Design review of a minibinder against an ArpU family regulator

The target is an ArpU family transcriptional regulator from Furfurilactobacillus, or possibly one domain of it: MAENVNEDAVIEASKRELNKCGQLMRQAGRRMSELKSPVFDAQPKSPSYSNHTEERMAKRLDAENELRDILLAIELCDNKSKQILYDLYVDPSEYSDIEVMLHVGYQSSRYAYYKRRALLRFAEGYKQGEIFEKLETLA

The starting design is an 85-residue minibinder: DLFEAVVRELEAGDEPSREAAALLRRARRTPRPLSPEELRRNGPPTRALVRFIEAGGPLAPAALEILEGLMPPDPSPAEEEEADR

A model of the two together, with the target as the first chain:
Amino acid sequence: MAENVNEDAVIEASKRELNKCGQLMRQAGRRMSELKSPVFDAQPKSPSYSNHTEERMAKRLDAENELRDILLAIELCDNKSKQILYDLYVDPSEYSDIEVMLHVGYQSSRYAYYKRRALLRFAEGYKQGEIFEKLETLA
Amino acid sequence: DLFEAVVRELEAGDEPSREAAALLRRARRTPRPLSPEELRRNGPPTRALVRFIEAGGPLAPAALEILEGLMPPDPSPAEEEEADR
Repeated sequence: MAENVNEDAVIEASKRELNKCGQLMRQAGRRMSELKSPVFDAQPKSPSYSNHTEERMAKRLDAENELRDILLAIELCDNKSKQILYDLYVDPSEYSDIEVMLHVGYQSSRYAYYKRRALLRFAEGYKQGEIFEKLETLA
Repeated sequence: DLFEAVVRELEAGDEPSREAAALLRRARRTPRPLSPEELRRNGPPTRALVRFIEAGGPLAPAALEILEGLMPPDPSPAEEEEADR
């Protein structure tokens, strides 16, 4: 009965998680940049000021943990899937499908097949199959 | 001729687009397909051709077919397994 999950729905869920990479990297990078300011050391006496620093670090850690979950799922894939997913969703160069097609050396039809397979394999490894569990619950 | 139409539009563009047009003319004379490494080695001209395709104009489908014709045929399953060794 788990086999009743629609593959297209799984693929769309995988894309949703993978598309978060850019936002997560910006959130971590922007917060790191803000923490470099030496003005932050100007004599706060309030625990609430310390709490704001802890809240910003906790939010950055949450973003880093979510990014790590995505990257781990990519790393668990076969090498072809890893290359496709990394180039499309993680690499800051923001390669298009055509550029990735050229990188892996497949023409359009076979590239589309391997991209689809990569997105399904991502879903298998992401948080131990959480995408499949969520879609089965909604079915 | 859609090939000539694509080349003319590239020749009207910036320097990498003109270089892409020259690449396409050379490839037509020499029917050997280009390797992915040779395509990457032509850096700016290859990127200009990709930009032309992604712009989505009326010639983009023809340009994509031309690009695919420059690529080696997809490896067979046996060739893929040998490359992994």

The site centers on the target's stretch from Ser96 to Arg110. Binder helices 4 and 5 cover its hydrophobic Ile98 and Leu102, the following binder loop runs along target Gly105, Tyr106 and Gln107, and helix 6 reaches target Lys80. All structures and binding effects described here are computed, and however reasonable they look, none has been measured.

The first variant combines L64F and E80D, and predicted affinity rises. In binder helix 5, Leu64 only grazes target Met101 and Ser108, whereas the larger Phe64 rests against both and against Ile98. In helix 6, Asp80 keeps the salt bridge that Glu80 makes to target Lys80, adds another to Arg110, and hydrogen bonds to Tyr106 and Tyr114. The shorter acid seems to sit better among these basic and hydroxyl groups, although either mutation could supply the gain. Both are carried forward.

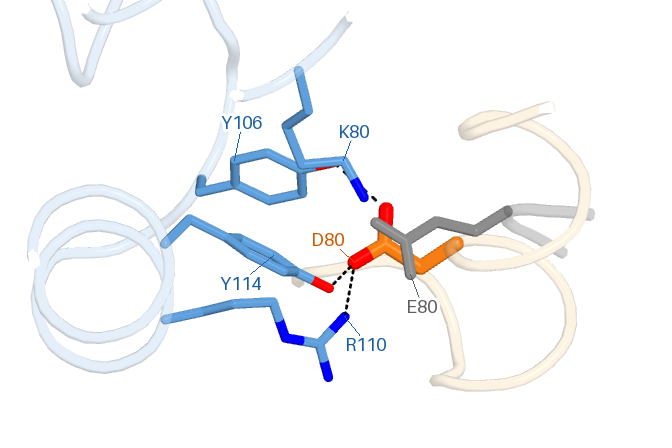
E80D, with the old side chain in gray, the new one in orange, and target Lys80, Tyr106, Arg110 and Tyr114 in blue. Dashes in these pictures mark polar contacts in a single prediction; some don't hold up in repeat predictions, and the text doesn't count them.

T46R with E68Q leaves the prediction essentially level with the best design so far, and neither is kept. Binder Arg46 lies more fully against target Leu102 than threonine does. Gln68 preserves the glutamate's hydrogen bonds to target Ser108, which suggests that they need no charge. Elsewhere, binder Arg41 loses contact with target Asp87, Tyr95 and Glu99.

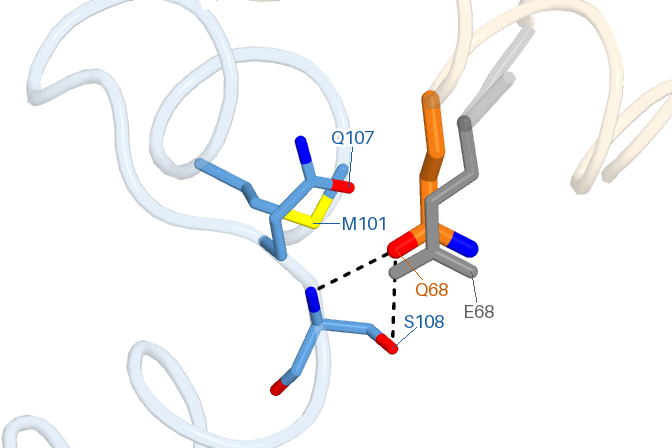
E68Q beside target Met101, Gln107 and Ser108.

The pairing of R41E and E68Y comes out far behind in the prediction. It has no reliable pose, so only the old contacts offer clues. R41E reverses a charge that pairs with target Asp87, and E68Y puts a bulky ring where the binder hydrogen bonds to target Ser108. Either could be responsible.

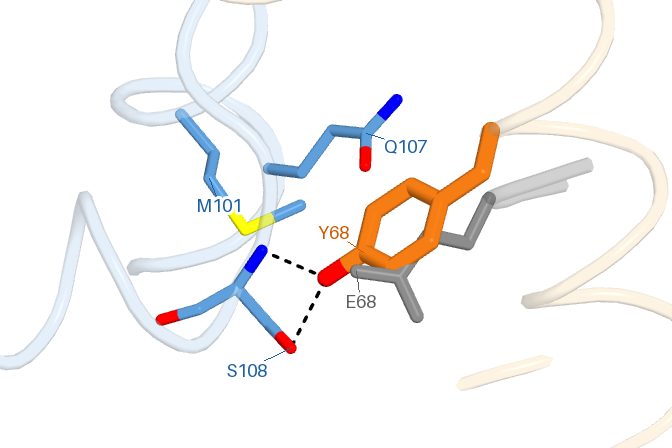
E68Y with target Met101, Gln107 and Ser108.

Together, P31G, L39F and D74N are favored by the calculation. In binder helix 3, Phe39 settles onto target Leu102, which Leu39 hardly reaches. In the binder loop, Asn74 gives up the aspartate's salt bridge to target Arg110 but stays against that residue and keeps the hydrogen bond to the Gln107 backbone. Binder position 31 has no lasting contact before or after. Better coverage of Leu102 is a plausible source of the gain, and all three mutations are kept.

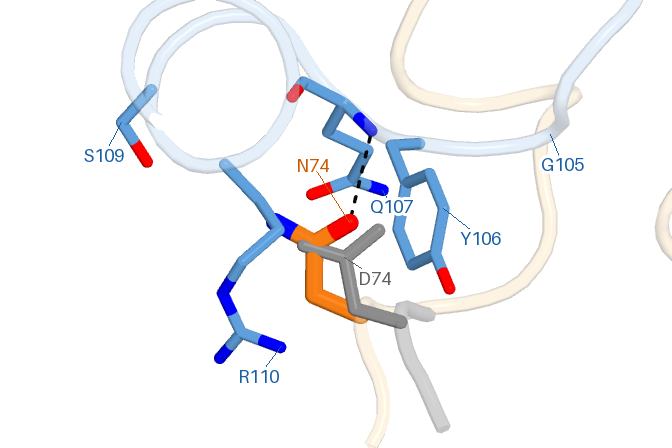
D74N near target Tyr106, Gln107 and Arg110.

With V50L and P75I, predicted affinity falls sharply, and the binder cannot be placed with confidence. Binder Val50 already sits against target Ile98 and Glu99, so leucine may crowd them. Binder Pro75 rests on target Tyr106 while its backbone hydrogen bonds to Arg110, an arrangement that may depend on the rigid proline ring.

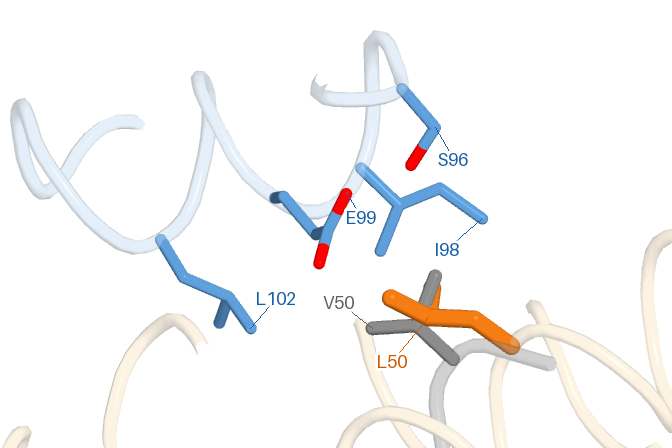
V50L among target Ser96, Ile98, Glu99 and Leu102.

E68L plus M71R is computed to be strongly unfavorable. Binder Leu68 touches target Leu102, Gly105 and Gln107 but cannot replace the glutamate's hydrogen bonds to Ser108. Binder Met71 nestles among target Met101, Leu102, Gly105, Tyr106 and Gln107, whereas Arg71 keeps that packing only at Gly105 and hydrogen bonds to the backbone of Leu102 and His103. The pose shifts, perhaps because a polar spot and a nonpolar one each receive the opposite chemistry.

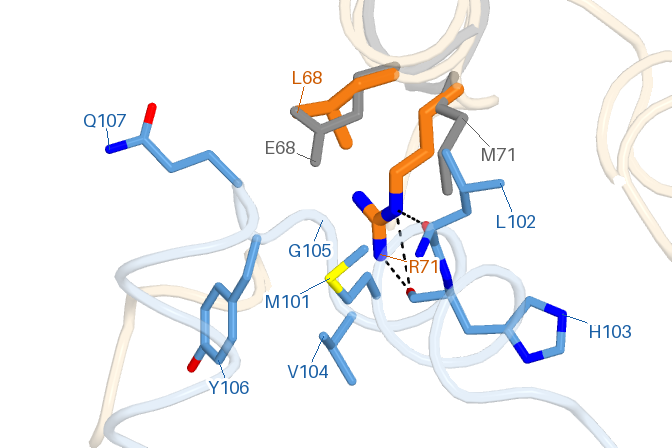
M71R and E68L along target Met101 to Gln107, with the old binder laid onto the new pose.

S35Q and V50A are jointly expected to enhance affinity. Binder position 35 makes no persistent contact in either form, and Ala50 still meets target Ile98 and Glu99. The smaller side chain may let the binder settle differently: its Pro36 now reaches target Gly105, its Arg40 lies against His103, and its Arg47 hydrogen bonds to the Ser93 backbone, although its Phe64 leaves Ile98. Both mutations join the best design so far.

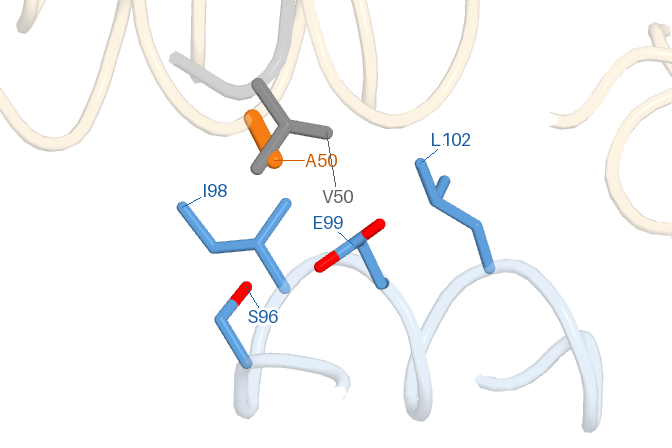
V50A among target Ser96, Ile98, Glu99 and Leu102.

The calculation heavily disfavors the variant carrying F39H, R40W and D80T. The more polar His39 loses the phenylalanine's hold on target Leu102. Binder Trp40 stays against target His103 but lacks the arginine's hydrogen bond to its backbone. Binder Thr80 hydrogen bonds to target Arg110, yet forfeits the salt bridges and the bonds to the tyrosines. With losses at every mutated position, the cost cannot be assigned to one.

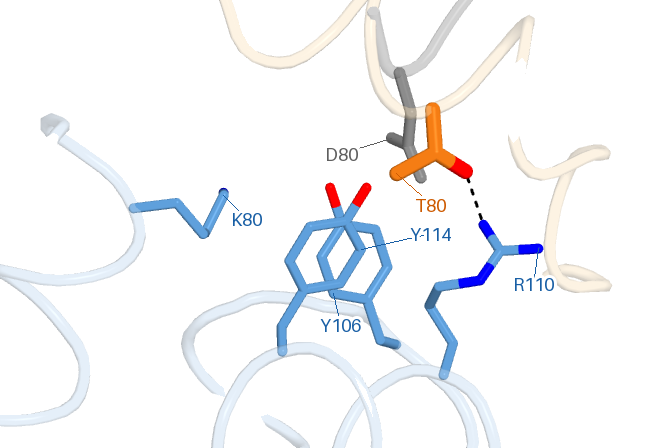
D80T facing target Lys80, Tyr106, Arg110 and Tyr114.

M71N with D80V brings a large fall in predicted affinity. Binder Asn71 trades the methionine's broad packing for a hydrogen bond to the target's Tyr106 backbone. Binder Val80 retains only a nonpolar contact with target Tyr114, and nearby Asp84 loses its salt bridge to target Lys80. The new hydrogen bond appears to be poor compensation.

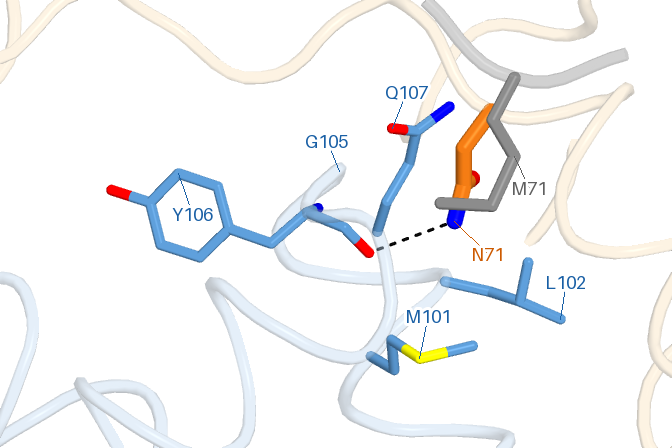
M71N against target Met101, Leu102, Gly105, Tyr106 and Gln107.

Combining R47D, P75V and D84N puts the design far behind in the prediction, with no dependable pose. Binder Arg47 pairs with target Glu99, which an aspartate would probably repel. The other mutations remove the proline lying on target Tyr106 and the charge that pairs with target Lys80 and Arg117. Their separate effects are unknown.

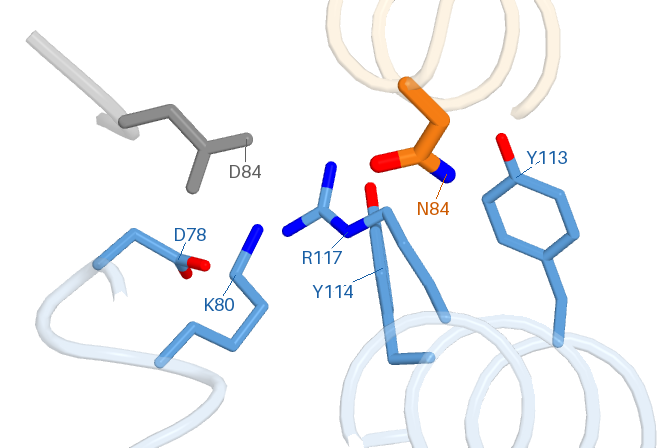
D84N near target Asp78, Lys80 and Arg117, with the variant laid onto the earlier design's pose.

A50G and D80P together are expected to reduce affinity. Without the alanine's methyl group, binder Gly50 only brushes target Ser96 and Ile98. Binder Pro80 keeps none of the aspartate's contacts. Both positions lie in helices, which glycine and proline tend to destabilize, so the fold may suffer too.

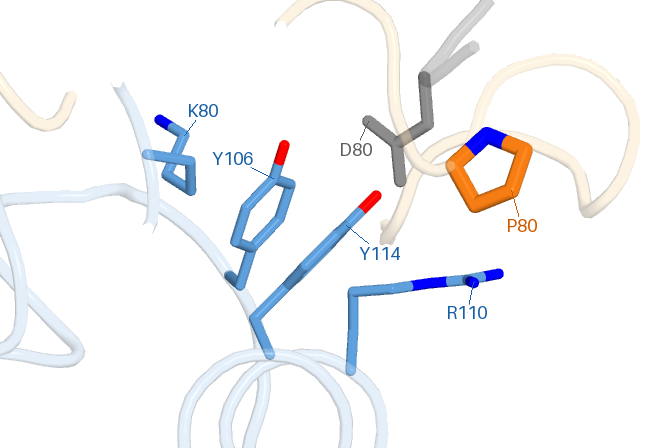
D80P with target Lys80, Tyr106, Arg110 and Tyr114.

For M71G with D84T, the computed effect is strongly unfavorable, and the binder's placement is uncertain. Glycine removes the whole side chain that fits between target Met101 and Gln107, while threonine cannot form the aspartate's salt bridges to target Lys80 and Arg117. An empty space at the middle of the interface is a likely contributor.

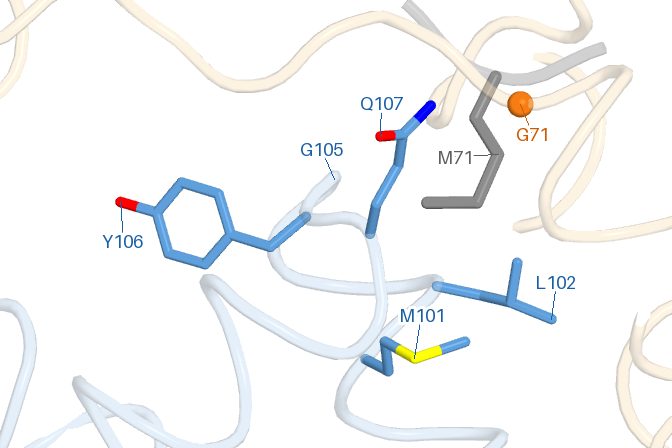
M71G beside target Met101, Leu102, Gly105, Tyr106 and Gln107.

Predicted affinity is about unchanged by F39M and D84K, so the best design so far stands. Binder Met39 covers target Leu102 as phenylalanine does. Binder Lys84 makes no stable contact, losing the salt bridges but also escaping the like charge of target Asp78. These effects may offset each other, which hints that the earlier losses involving position 84 owe more to the accompanying mutations.

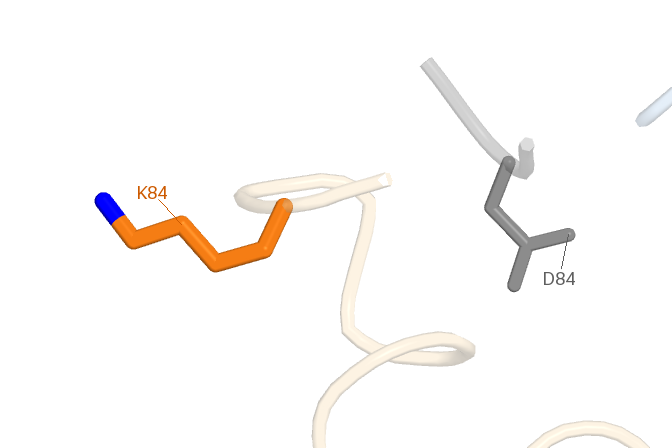
D84K, with the old binder laid onto the new pose and no target residue close enough to draw.

A variant with A12R, E68L and S76T comes out behind in the prediction. Binder position 12 has no regular target contact either way, and Thr76 loses only a glancing touch on target Arg110. Binder Leu68 lies against target Met101 and Gln107 and keeps its backbone hydrogen bond to the latter, but again drops the bonds to Ser108. That loss seems the likeliest cause.

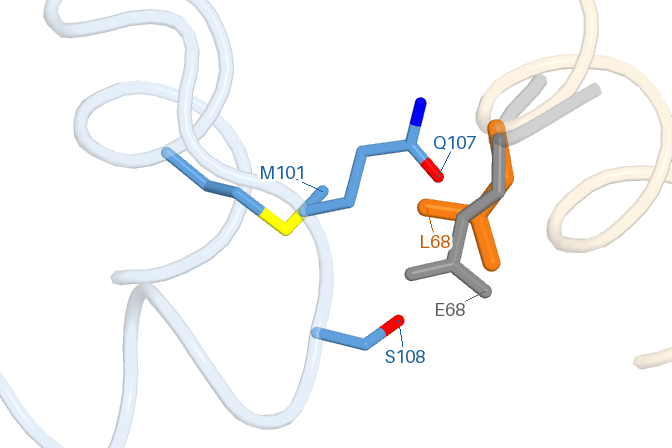
E68L beside target Met101, Gln107 and Ser108.

M71A and D80A are expected to reduce affinity greatly, and no trustworthy pose emerges. Alanine is presumably too short to replace the methionine along the target loop, and it offers no charge to target Lys80 and Arg110.

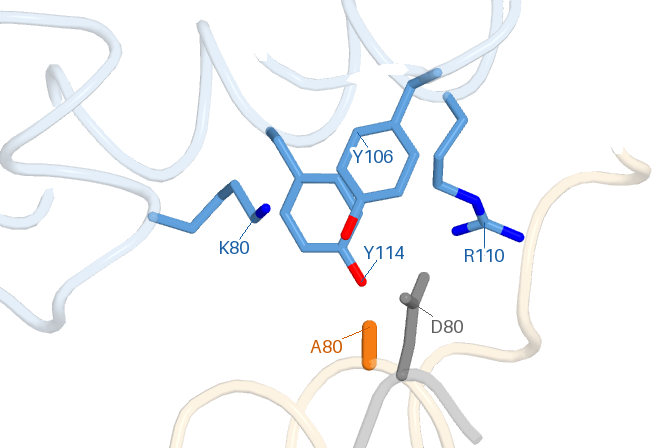
D80A facing target Lys80, Tyr106, Arg110 and Tyr114.

A50V and D80E, which restore two starting residues, are disfavored by the calculation. Binder Val50 touches the same target residues as alanine. Binder Glu80 engages target Arg110 and Tyr114 but misses Lys80 and Tyr106. The charge is unchanged, so the acid's length appears to matter, though the bulkier valine may share the cost.

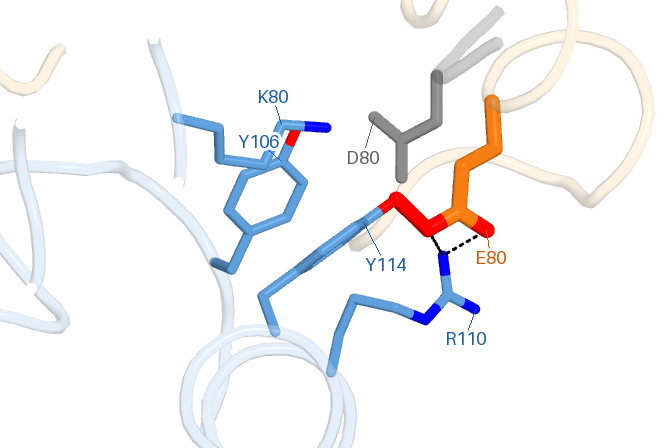
D80E with target Lys80, Tyr106, Arg110 and Tyr114.

Predicted affinity drops steeply with R47L and L67R, and the model gives no firm pose. Binder Leu47 cannot reproduce the arginine's salt bridge to target Glu99 or its hydrogen bond to Ser93. L67R puts a charge where the binder covers hydrophobic target Leu102, and burying it would probably be costly.

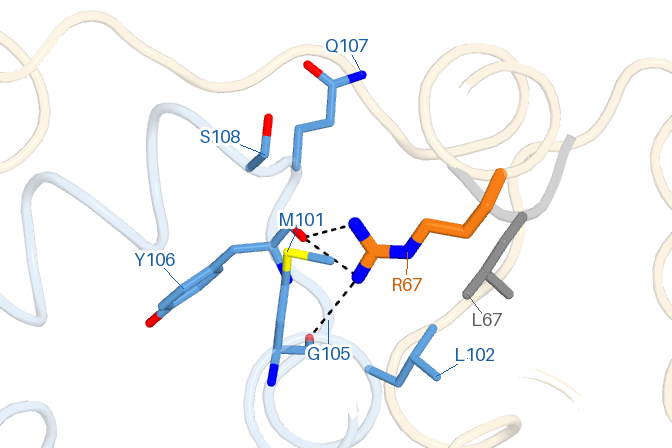
L67R near target Met101, Leu102 and Gly105 to Ser108.

The combination of T46I, F64L and P72F is computed to be highly unfavorable. Binder Ile46, like threonine, scarcely reaches target Leu102, and Leu64 loosens the contact with target Met101 and Ser108. Binder Phe72 spreads over target Gly105, Tyr106 and Gln107 but loses the proline's backbone hydrogen bond to Gln107. The pose shifts, suggesting that the added packing comes with a poorer overall fit.

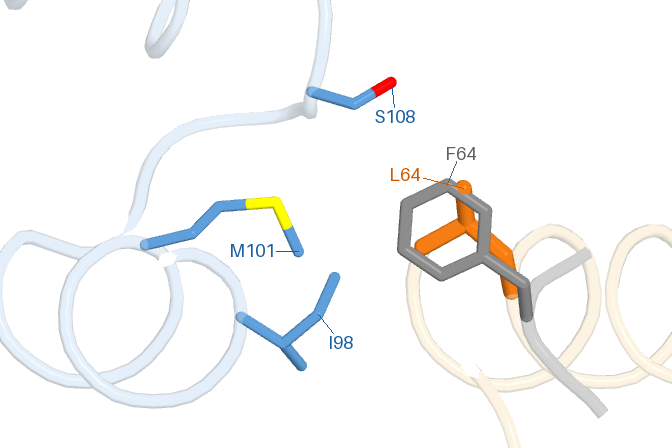
F64L against target Ile98, Met101 and Ser108.

R40L paired with P73S comes out far behind in the prediction. Binder Leu40 touches target Tyr95 and His103 but loses the hydrogen bond to the His103 backbone. Binder Ser73 gives up only a faint contact with target Gln107, yet neighboring Pro72 also loses its hydrogen bond to that residue. A more flexible loop may contribute, since the contacts alone do not clearly explain so large a drop.

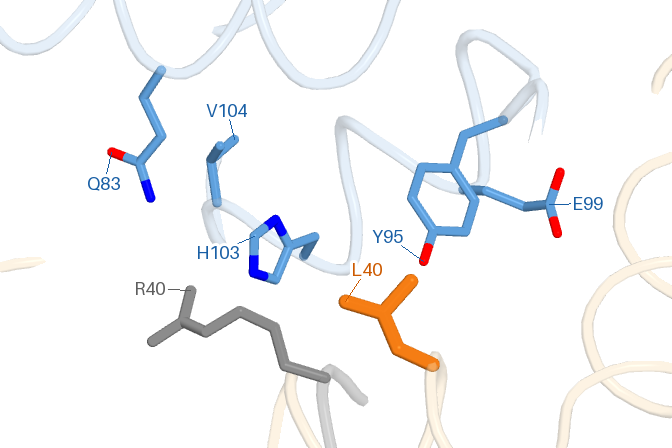
R40L near target Tyr95, Glu99 and His103.

The best design overall carries P31G, S35Q, L39F, V50A, L64F, D74N and E80D. It comes out far ahead of the start in the prediction, and its interface is modelled with confidence.

Its sequence is: DLFEAVVRELEAGDEPSREAAALLRRARRTGRPLQPEEFRRNGPPTRALARFIEAGGPLAPAAFEILEGLMPPNPSPAEDEEADR

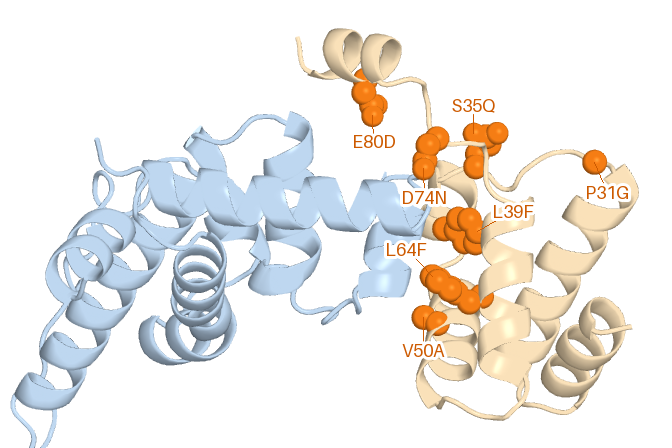
The final complex, with the target in pale blue, the binder in pale orange, and side chains that differ from the start as orange spheres.

Because every variant changes several residues, the preferences at single positions are inferences. At the center, the predictions favor a close nonpolar fit over target Ile98, Met101 and Leu102. The binder supplies this with Met71, Phe64, Leu67, Ile53 and phenylalanine at 39, where methionine also appears acceptable. Position 50 seems to suit alanine, since variants with glycine, valine or leucine all fare less well.

Around that center, the predictions favor well-placed polar groups. Binder position 80 calls for aspartate to engage target Lys80, Tyr106, Arg110 and Tyr114 together. Position 68 calls for glutamate or glutamine to hydrogen bond to target Ser108, and arginines at binder positions 40 and 47 suit the target's His103 backbone and Glu99, respectively. Negative charge at binder positions 74 and 84 looks dispensable.

The calculations argue against shortening Met71 or making it polar, putting charge at 67 or a hydrophobic side chain at 68, and replacing Asp80. They also favor keeping the binder's prolines at 72, 73 and 75, which probably hold its loop in shape along target Tyr106, Gln107 and Arg110.